A protein surface that mixes exposed aromatic rings with charged and polar side chains poses a double problem: a binder must cover the rings while offering partners to any polar groups it cuts off from water. The target here, a HEPN domain-containing protein, presents such a surface, formed mostly by helices.

Target sequence: MNRARDWMRQAERDLEHAQKSLELGHWEWACFAAHQAAEKALKAVYFALGAEAFGHALTHLLAGLHERLNLTPELRRCALVLDRLYIPTRYPDSWEAGAPLDYYGEEEARDALLCAGEILRFGQSVLAGPGETSSGP

Starting minibinder, 63 residues: SILDYYAEFRDEQFRMLRIEFEEAMARSRSRATRARLRRSFRRDMRNLEAEFADLVSLVIASM

This is the structural model for those sequences.
């Protein structure tokens, strides 16, 4: 649990970097940092479940959680959006059809921030699960 | 500075990648798994370094 919280805390810090990059008009940095934030949030979930995470693709990481957690369609869409914005750049063997970093604009960066926020909220909700001291039923 | 801010973020990403690698190695007993983890770590470090070089170039060009 503490290690899962460490990963989630870094995910939150990465999202702060993404927000600042967005405010500065550095769209590509914002997309990159947003993907990093989401990746760490999902790895925090894996750590909390005692499972092993593989790779960097958010769609793959999220798919690995299907049988253990309730995954909403919105969450799945967010993972796809972030992967499409980032995976070709980070994994060069996709260069044949990939977009250079200078194709990212404000709209893409804002979408990336929203999607990363959704994934972080999902991770936070899992880490706050039944083991937390809660007055709820 | 802006470049210092991004250098700090870059260093945090490398640190987390190394932590992830070291923890996976500590859990691994298989020679094949350990070899795979080392190859994956080296690839990830190279890809991340290349990514940061590209991103820094974009910021410098915008200044």
């Amino acid at each position: 649990m503490n290690r899962a919280r460490d990963w989630m805390r870094q995910a939150e810090r990465d999202l702060e970097h993404a927000q600042k990059s967005l405010e500065l008009g550095h769209w590509e940095w914002a997309c990159f940092a947003a993907h990093q934030a989401a990746e760490k949030a999902l790895k925090a979930v894996y750590f909390a479940l005692g499972a092993e995470a593989f790779g960097h693709a958010l769609t793959h990481l999220l798919a690995g959680l299907h049988e253990r957690l309730n995954l909403t369609p919105e969450l799945r869409r967010c993972a796809l959006v972030l992967d499409r914005l980032y995976i070709p750049t980070r994994y060069p063997d996709s260069w044949e059809a990939g977009a250079p970093l200078d194709y990212y604009g404000e709209e893409e960066a804002r979408d990336a921030l929203l999607c990363a926020g959704e994934i972080l909220r999902f991770g936070q909700s899992v880490l706050a699960g039944p083991g937390e001291t809660s007055s709820g039923p | 500075s802006i470049l210092d801010y991004y250098a700090e973020f870059r260093d945090e990403q490398f640190r987390m990648l190394r932590i992830e690698f070291e923890e996976a190695m500590a859990r691994s007993r298989s020679r094949a798994t350990r070899a795979r983890l080392r190859r994956s770590f080296r690839r990830d470090m190279r890809n991340l370094e290349a990514e940061f070089a590209d991103l820094v170039s974009l910021v410098i060009a915008s200044m």

The binder's first helix runs past target W7, H17 and W29, and its second lies against W29, F32 and nearby residues. Each mutant is compared with the running best, which is initially the starting design. All structures and outcomes are computed, and no gain or loss in binding has been checked by experiment.

D44L, in the second helix, is predicted to be severely damaging. The aspartate rests against target H56 and forms a hydrogen bond with it. Leucine preserves the contact but has no polar group for that bond, and binder E12 also loses its hydrogen bond to target Q10. Nonpolar contact alone seems a poor substitute here.

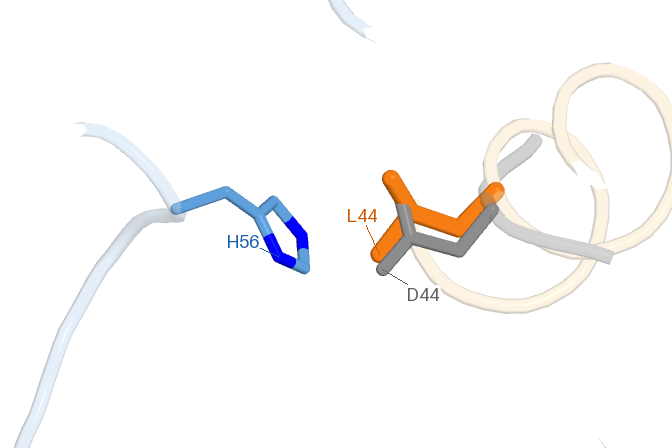
D44L beside target H56, with the old side chain in gray, the new one in orange and the target residue in blue. In every panel, a dashed line is a polar contact in that particular model; some don't hold up in repeat predictions, and the text doesn't count them.

Y5R, in the first helix, leaves predicted affinity about the same. Arginine gives up the tyrosine's hydrogen bond to target H17 but still lies against H17 and K20. Its long side chain may cover enough of the same surface to compensate. With no gain, tyrosine stays.

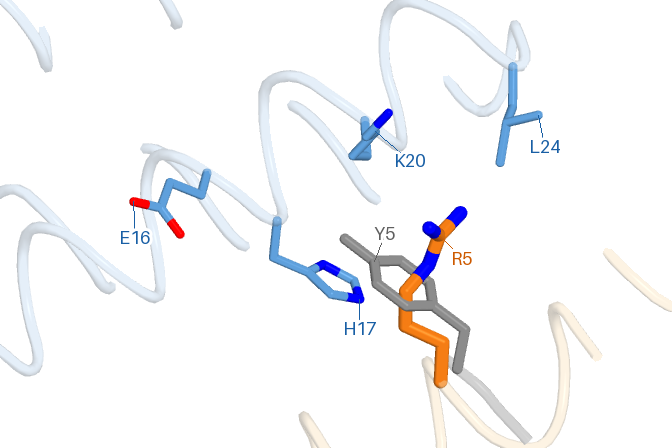
Y5R with target E16, H17, K20 and L24.

The neighboring replacement Y6V ranks far worse. Tyrosine sets its ring against target H26 and W29 and makes hydrogen bonds to S21 and H26. Valine cannot be placed reliably in the model, so its contacts are unknown, but a short side chain without a hydroxyl is unlikely to fill both roles.

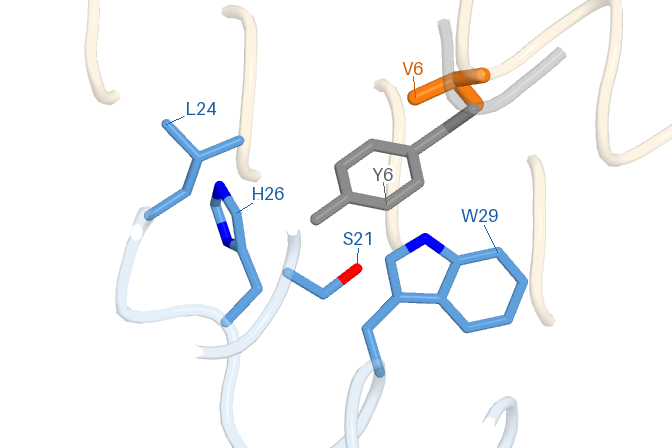
Y6V with target S21, L24, H26 and W29.

One turn along the helix, F9M is expected to hurt. Phenylalanine nestles among target D14, H17, W29, F32 and A33, whereas methionine no longer reaches D14 or F32. Both residues are hydrophobic, which suggests that the breadth of the ring matters.

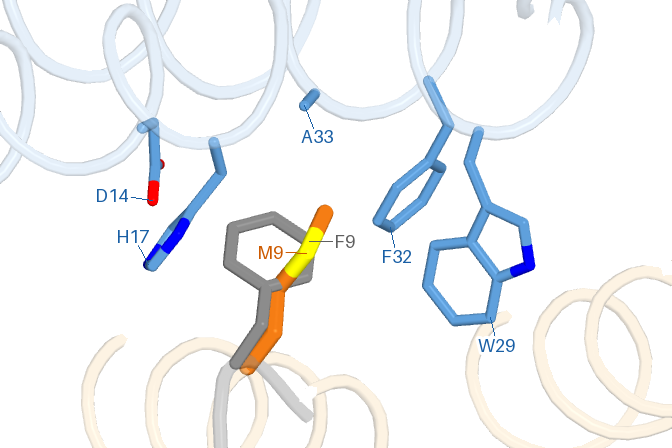
F9M among target D14, H17, W29, F32 and A33.

L58A, late in the second helix, is predicted to weaken binding. Leucine touches target E28 and L101, while alanine makes no lasting contact. Nearby, binder F52 loses target F32, binder V59 loses target W29, and the backbone hydrogen bond between binder L55 and that tryptophan disappears. The leucine may help seat this whole stretch of helix.

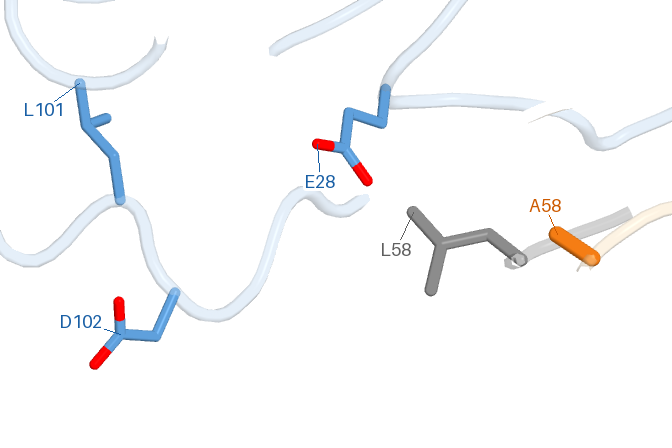
L58A with target E28, L101 and D102.

With L55Y, predicted affinity decreases sharply. This second-helix leucine fits against target E28, W29 and F32. Tyrosine instead lies against H26 and W29, bonding to the backbone of the latter, while binder Y6 loses its hydrogen bond to target S21 and binder F52 parts from target F32. The larger ring probably cannot fit without disturbing its neighbors.

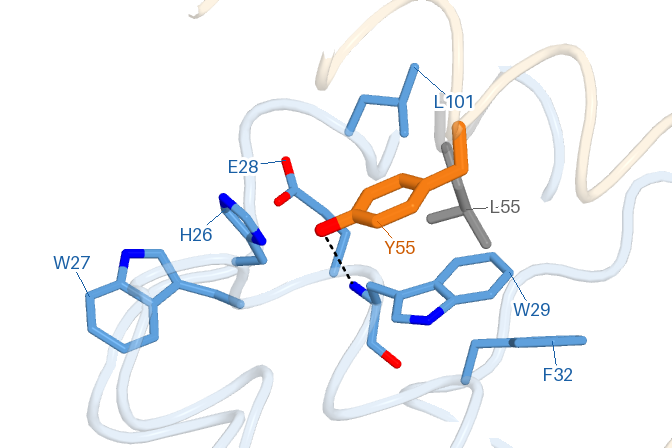
L55Y with target H26, E28, W29 and F32.

E51T, a turn earlier, is predicted to be advantageous. Glutamate contacts target F32, Y86 and T89 without forming a salt bridge. Threonine keeps only F32, and binder Q13 gains a hydrogen bond to target Q36. Removing an unpaired charge from beside aromatic rings may be worth more than the contact surrendered. This mutant becomes the running best.

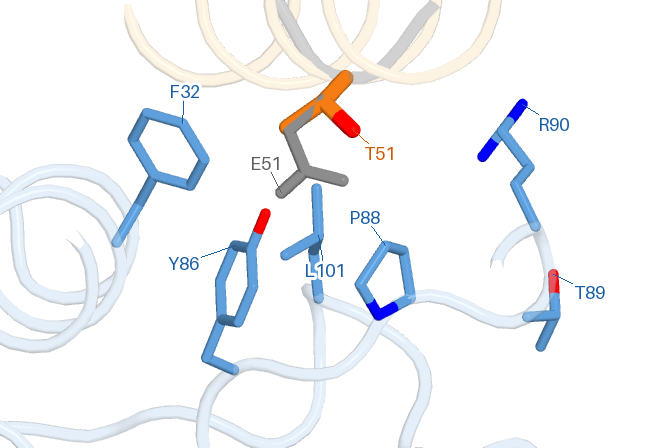
E51T with target F32, Y86 and T89.

At the same position, T51I ranks about level with the running best. Isoleucine retains target F32 and reaches T89 as well, to no evident benefit. The tie fits the idea that shedding glutamate matters more than acquiring threonine's hydroxyl. Threonine is carried forward.

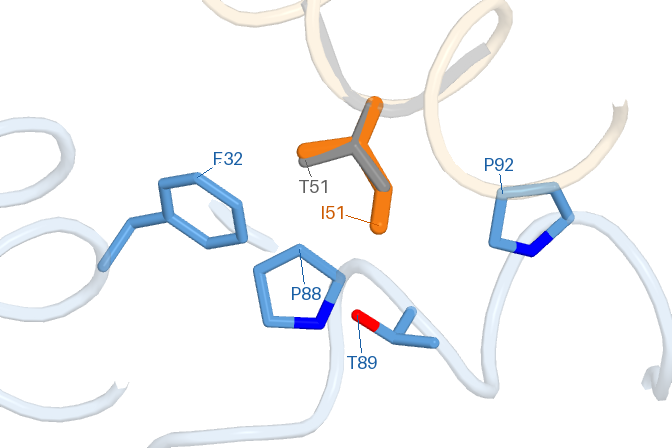
T51I with target F32, P88, T89 and P92.

I2Y, at the beginning of the first helix, is predicted to be tolerated, with no real change. Isoleucine touches target L24, and tyrosine extends the contact to H26, while binder D54 loses touch with target L101. Extra surface at this edge apparently adds little, and isoleucine remains.

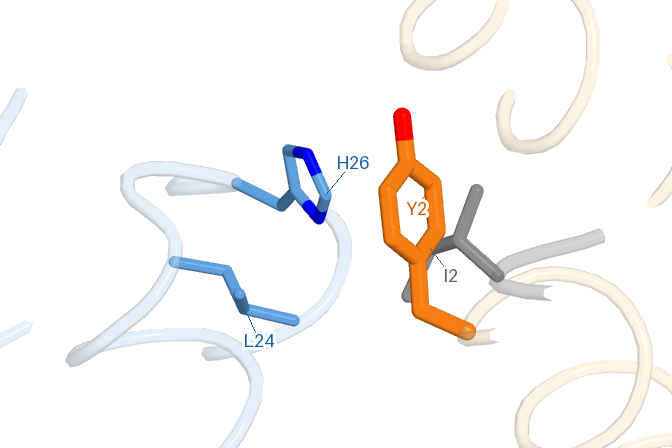
I2Y beside target L24 and H26.

M63Q is expected to make little difference. Neither methionine nor glutamine engages the target steadily from the binder's terminal loop, so the change in polarity presumably goes unfelt at the interface. The replacement is not kept.

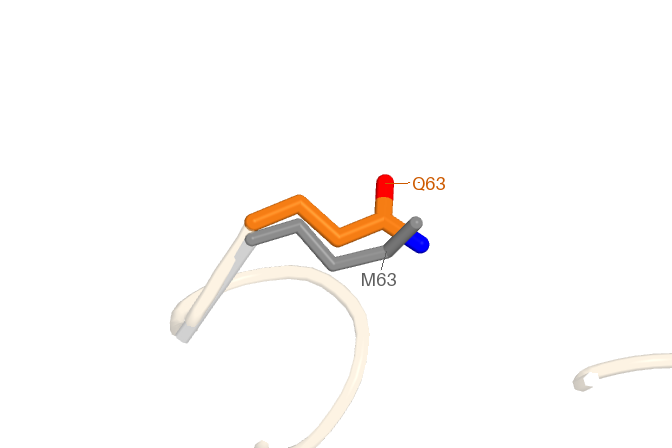
M63Q, with no target residue close enough to be drawn.

Back in the first helix, F9I is predicted to weaken binding greatly. Of the target residues around phenylalanine, isoleucine keeps only H17 and W29. The binder shifts on the target, and its F52 loses target F32. Like methionine, isoleucine lacks the flat ring, and its short, branched shape seems even less able to fill the space.

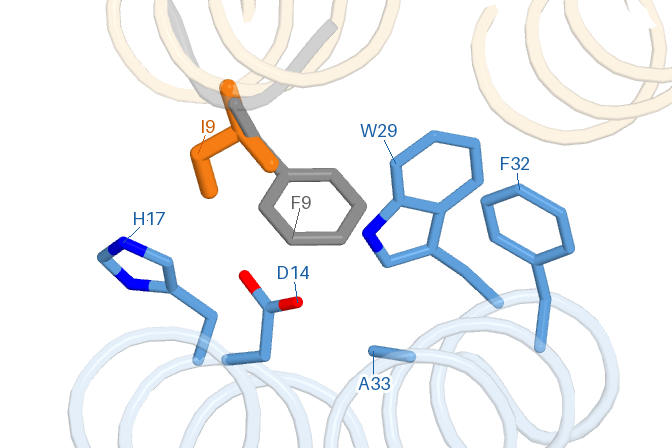
F9I among target D14, H17, W29, F32 and A33.

L55W ranks far worse than the running best. Tryptophan still touches target W29 but forfeits the backbone hydrogen bond and leucine's contacts with target E28 and F32. Binder Y5 and Q13 also lose hydrogen bonds, to target H17 and Q36 respectively. Together with the tyrosine mutant, this points to a space too confined for large aromatic groups.

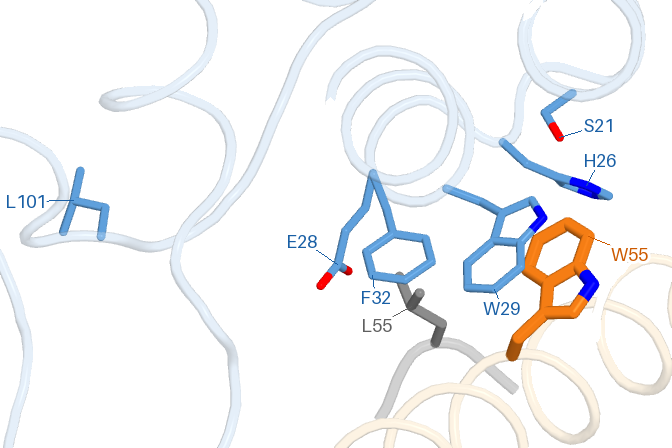
L55W with target H26, E28, W29 and F32.

The charge reversal E20K, in the first helix, is expected to hurt badly. Glutamate lies against target W7 and forms a salt bridge with target K43. Lysine maintains the contact with W7 but brings a positive charge close to K43. Trading attraction for repulsion is the likely cause.

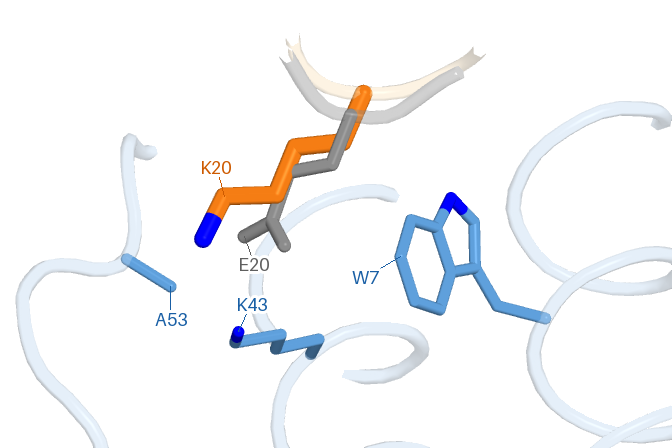
E20K with target W7, K43 and A53.

Predicted affinity is essentially unchanged by L37Q. Neither side chain has a persistent partner on the target from this part of the second helix. Small adjustments appear elsewhere, including contact between binder L55 and target I87, but they bring no net gain, and leucine is retained.

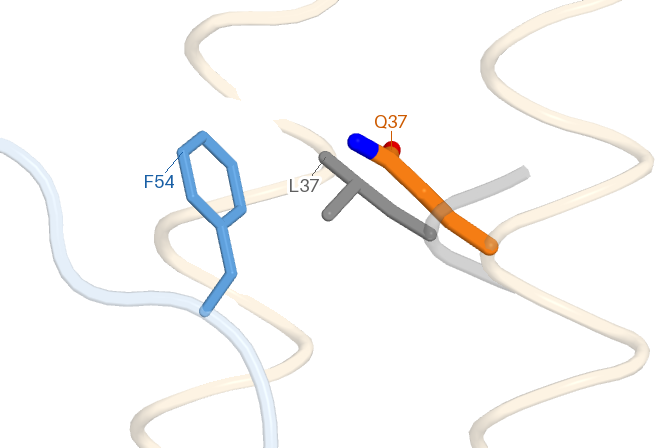
L37Q near target F54.

With D54Y, in the second helix, predicted affinity increases. Aspartate touches target L101, whereas tyrosine reaches I87 and P100, nonpolar residues that plausibly suit a ring better than a carboxylate. Elsewhere, binder E12 loses both a salt bridge with target R13 and an unfavorable approach to target D14, effects that may offset each other. Y54 joins T51 in the running best.

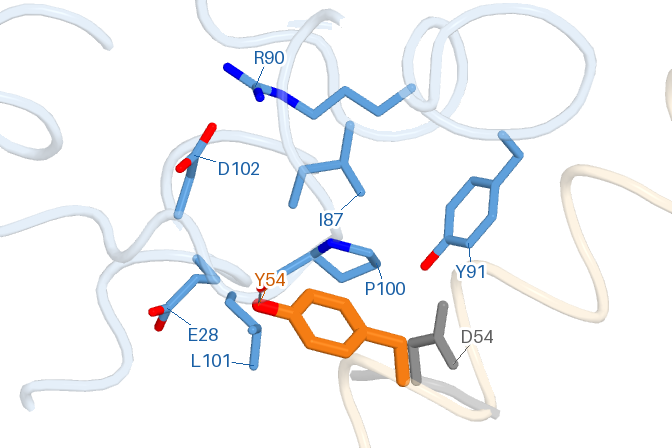
D54Y with target E28, I87, P100 and L101.

A32R, early in the second helix, is predicted to be neutral. Alanine has no stable contact with the target, and even the much longer arginine finds none. The added charge appears too remote to matter, so alanine stays.

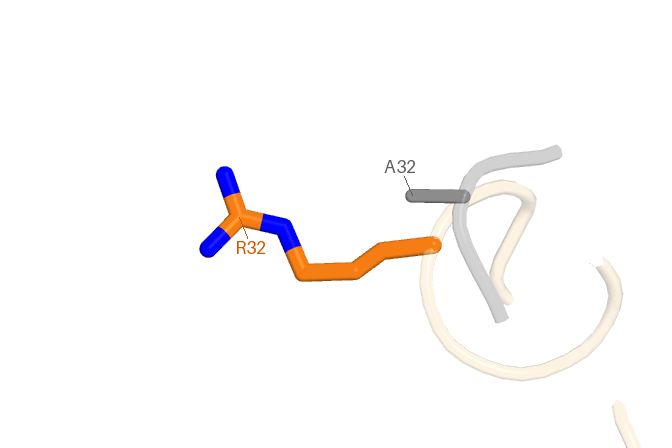
A32R, with no target residue within drawing distance.

V56F, farther along that helix, is predicted to strengthen binding. Valine only grazes target W29, while phenylalanine settles against it, and binder Y54 gains contact with target W95. Unlike its neighbor at position 55, this residue seems to have room for a ring, which can cover more of the tryptophan. The replacement is carried forward.

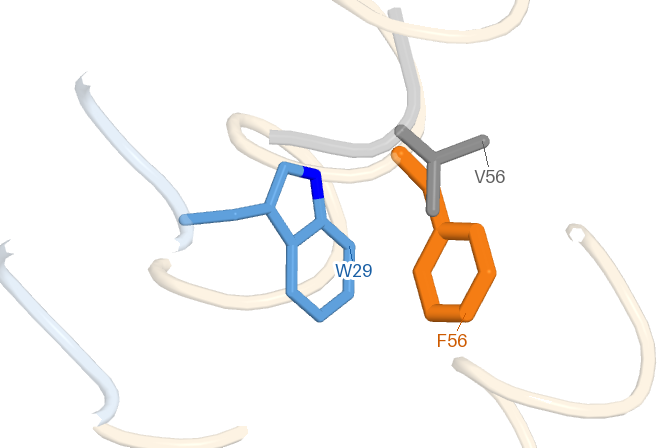
V56F beside target W29.

At that position, F56R ranks worse. Arginine merely brushes target W29, and binder Y54 loses its contact with target W95. New contacts, from binder Y6 to target S21 and from binder A50 to target Y91, do not make up the difference. Since both short valine and long arginine trail phenylalanine, close contact with W29 probably counts for more than length. Phenylalanine is retained.

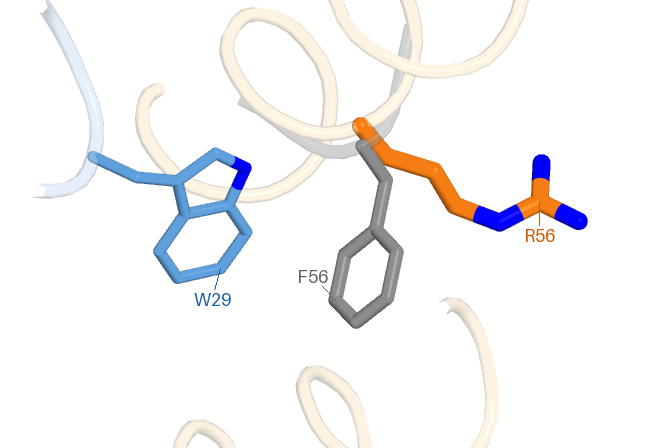
F56R beside target W29.

The best design overall combines E51T, D54Y and V56F. It ranks far better than the start, and its interface is predicted with confidence.

Final sequence: SILDYYAEFRDEQFRMLRIEFEEAMARSRSRATRARLRRSFRRDMRNLEATFAYLFSLVIASM

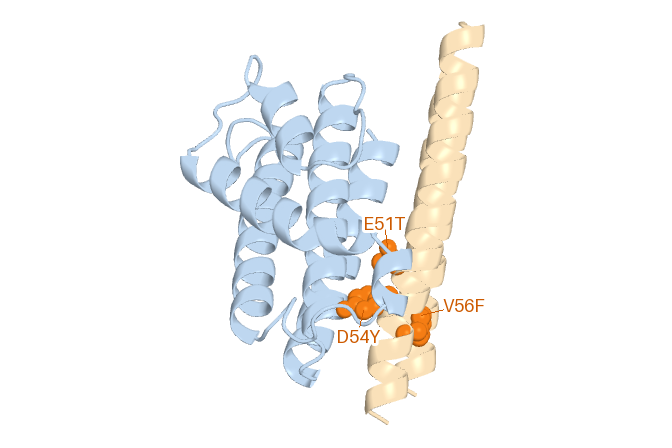
The final complex, with the target in pale blue, the binder in pale orange and the side chains that differ from the start as orange spheres.

The predictions favor a binder that surrounds target W29 and F32 with well-fitted hydrophobic side chains. On the binder, that means phenylalanine at positions 9 and 56 and leucine at 55, with another leucine at 58 in support. Binder L48, F52 and V59 also line this patch in the model, although they are not varied here. An uncharged threonine or isoleucine is preferred to glutamate at binder position 51, and tyrosine to aspartate at 54.

Around this core, the predictions favor matched polar partners: binder Y6 for target S21 and H26, binder E20 for target K43, and binder D44 for target H56. Binder positions 2, 5, 32, 37 and 63 each tolerate the replacement tried. The changes to avoid, as computed, are removing the ring at binder position 6, 9 or 56, forcing a large ring into 55, trimming 58 to alanine, making 44 nonpolar, and placing a positive charge at 20.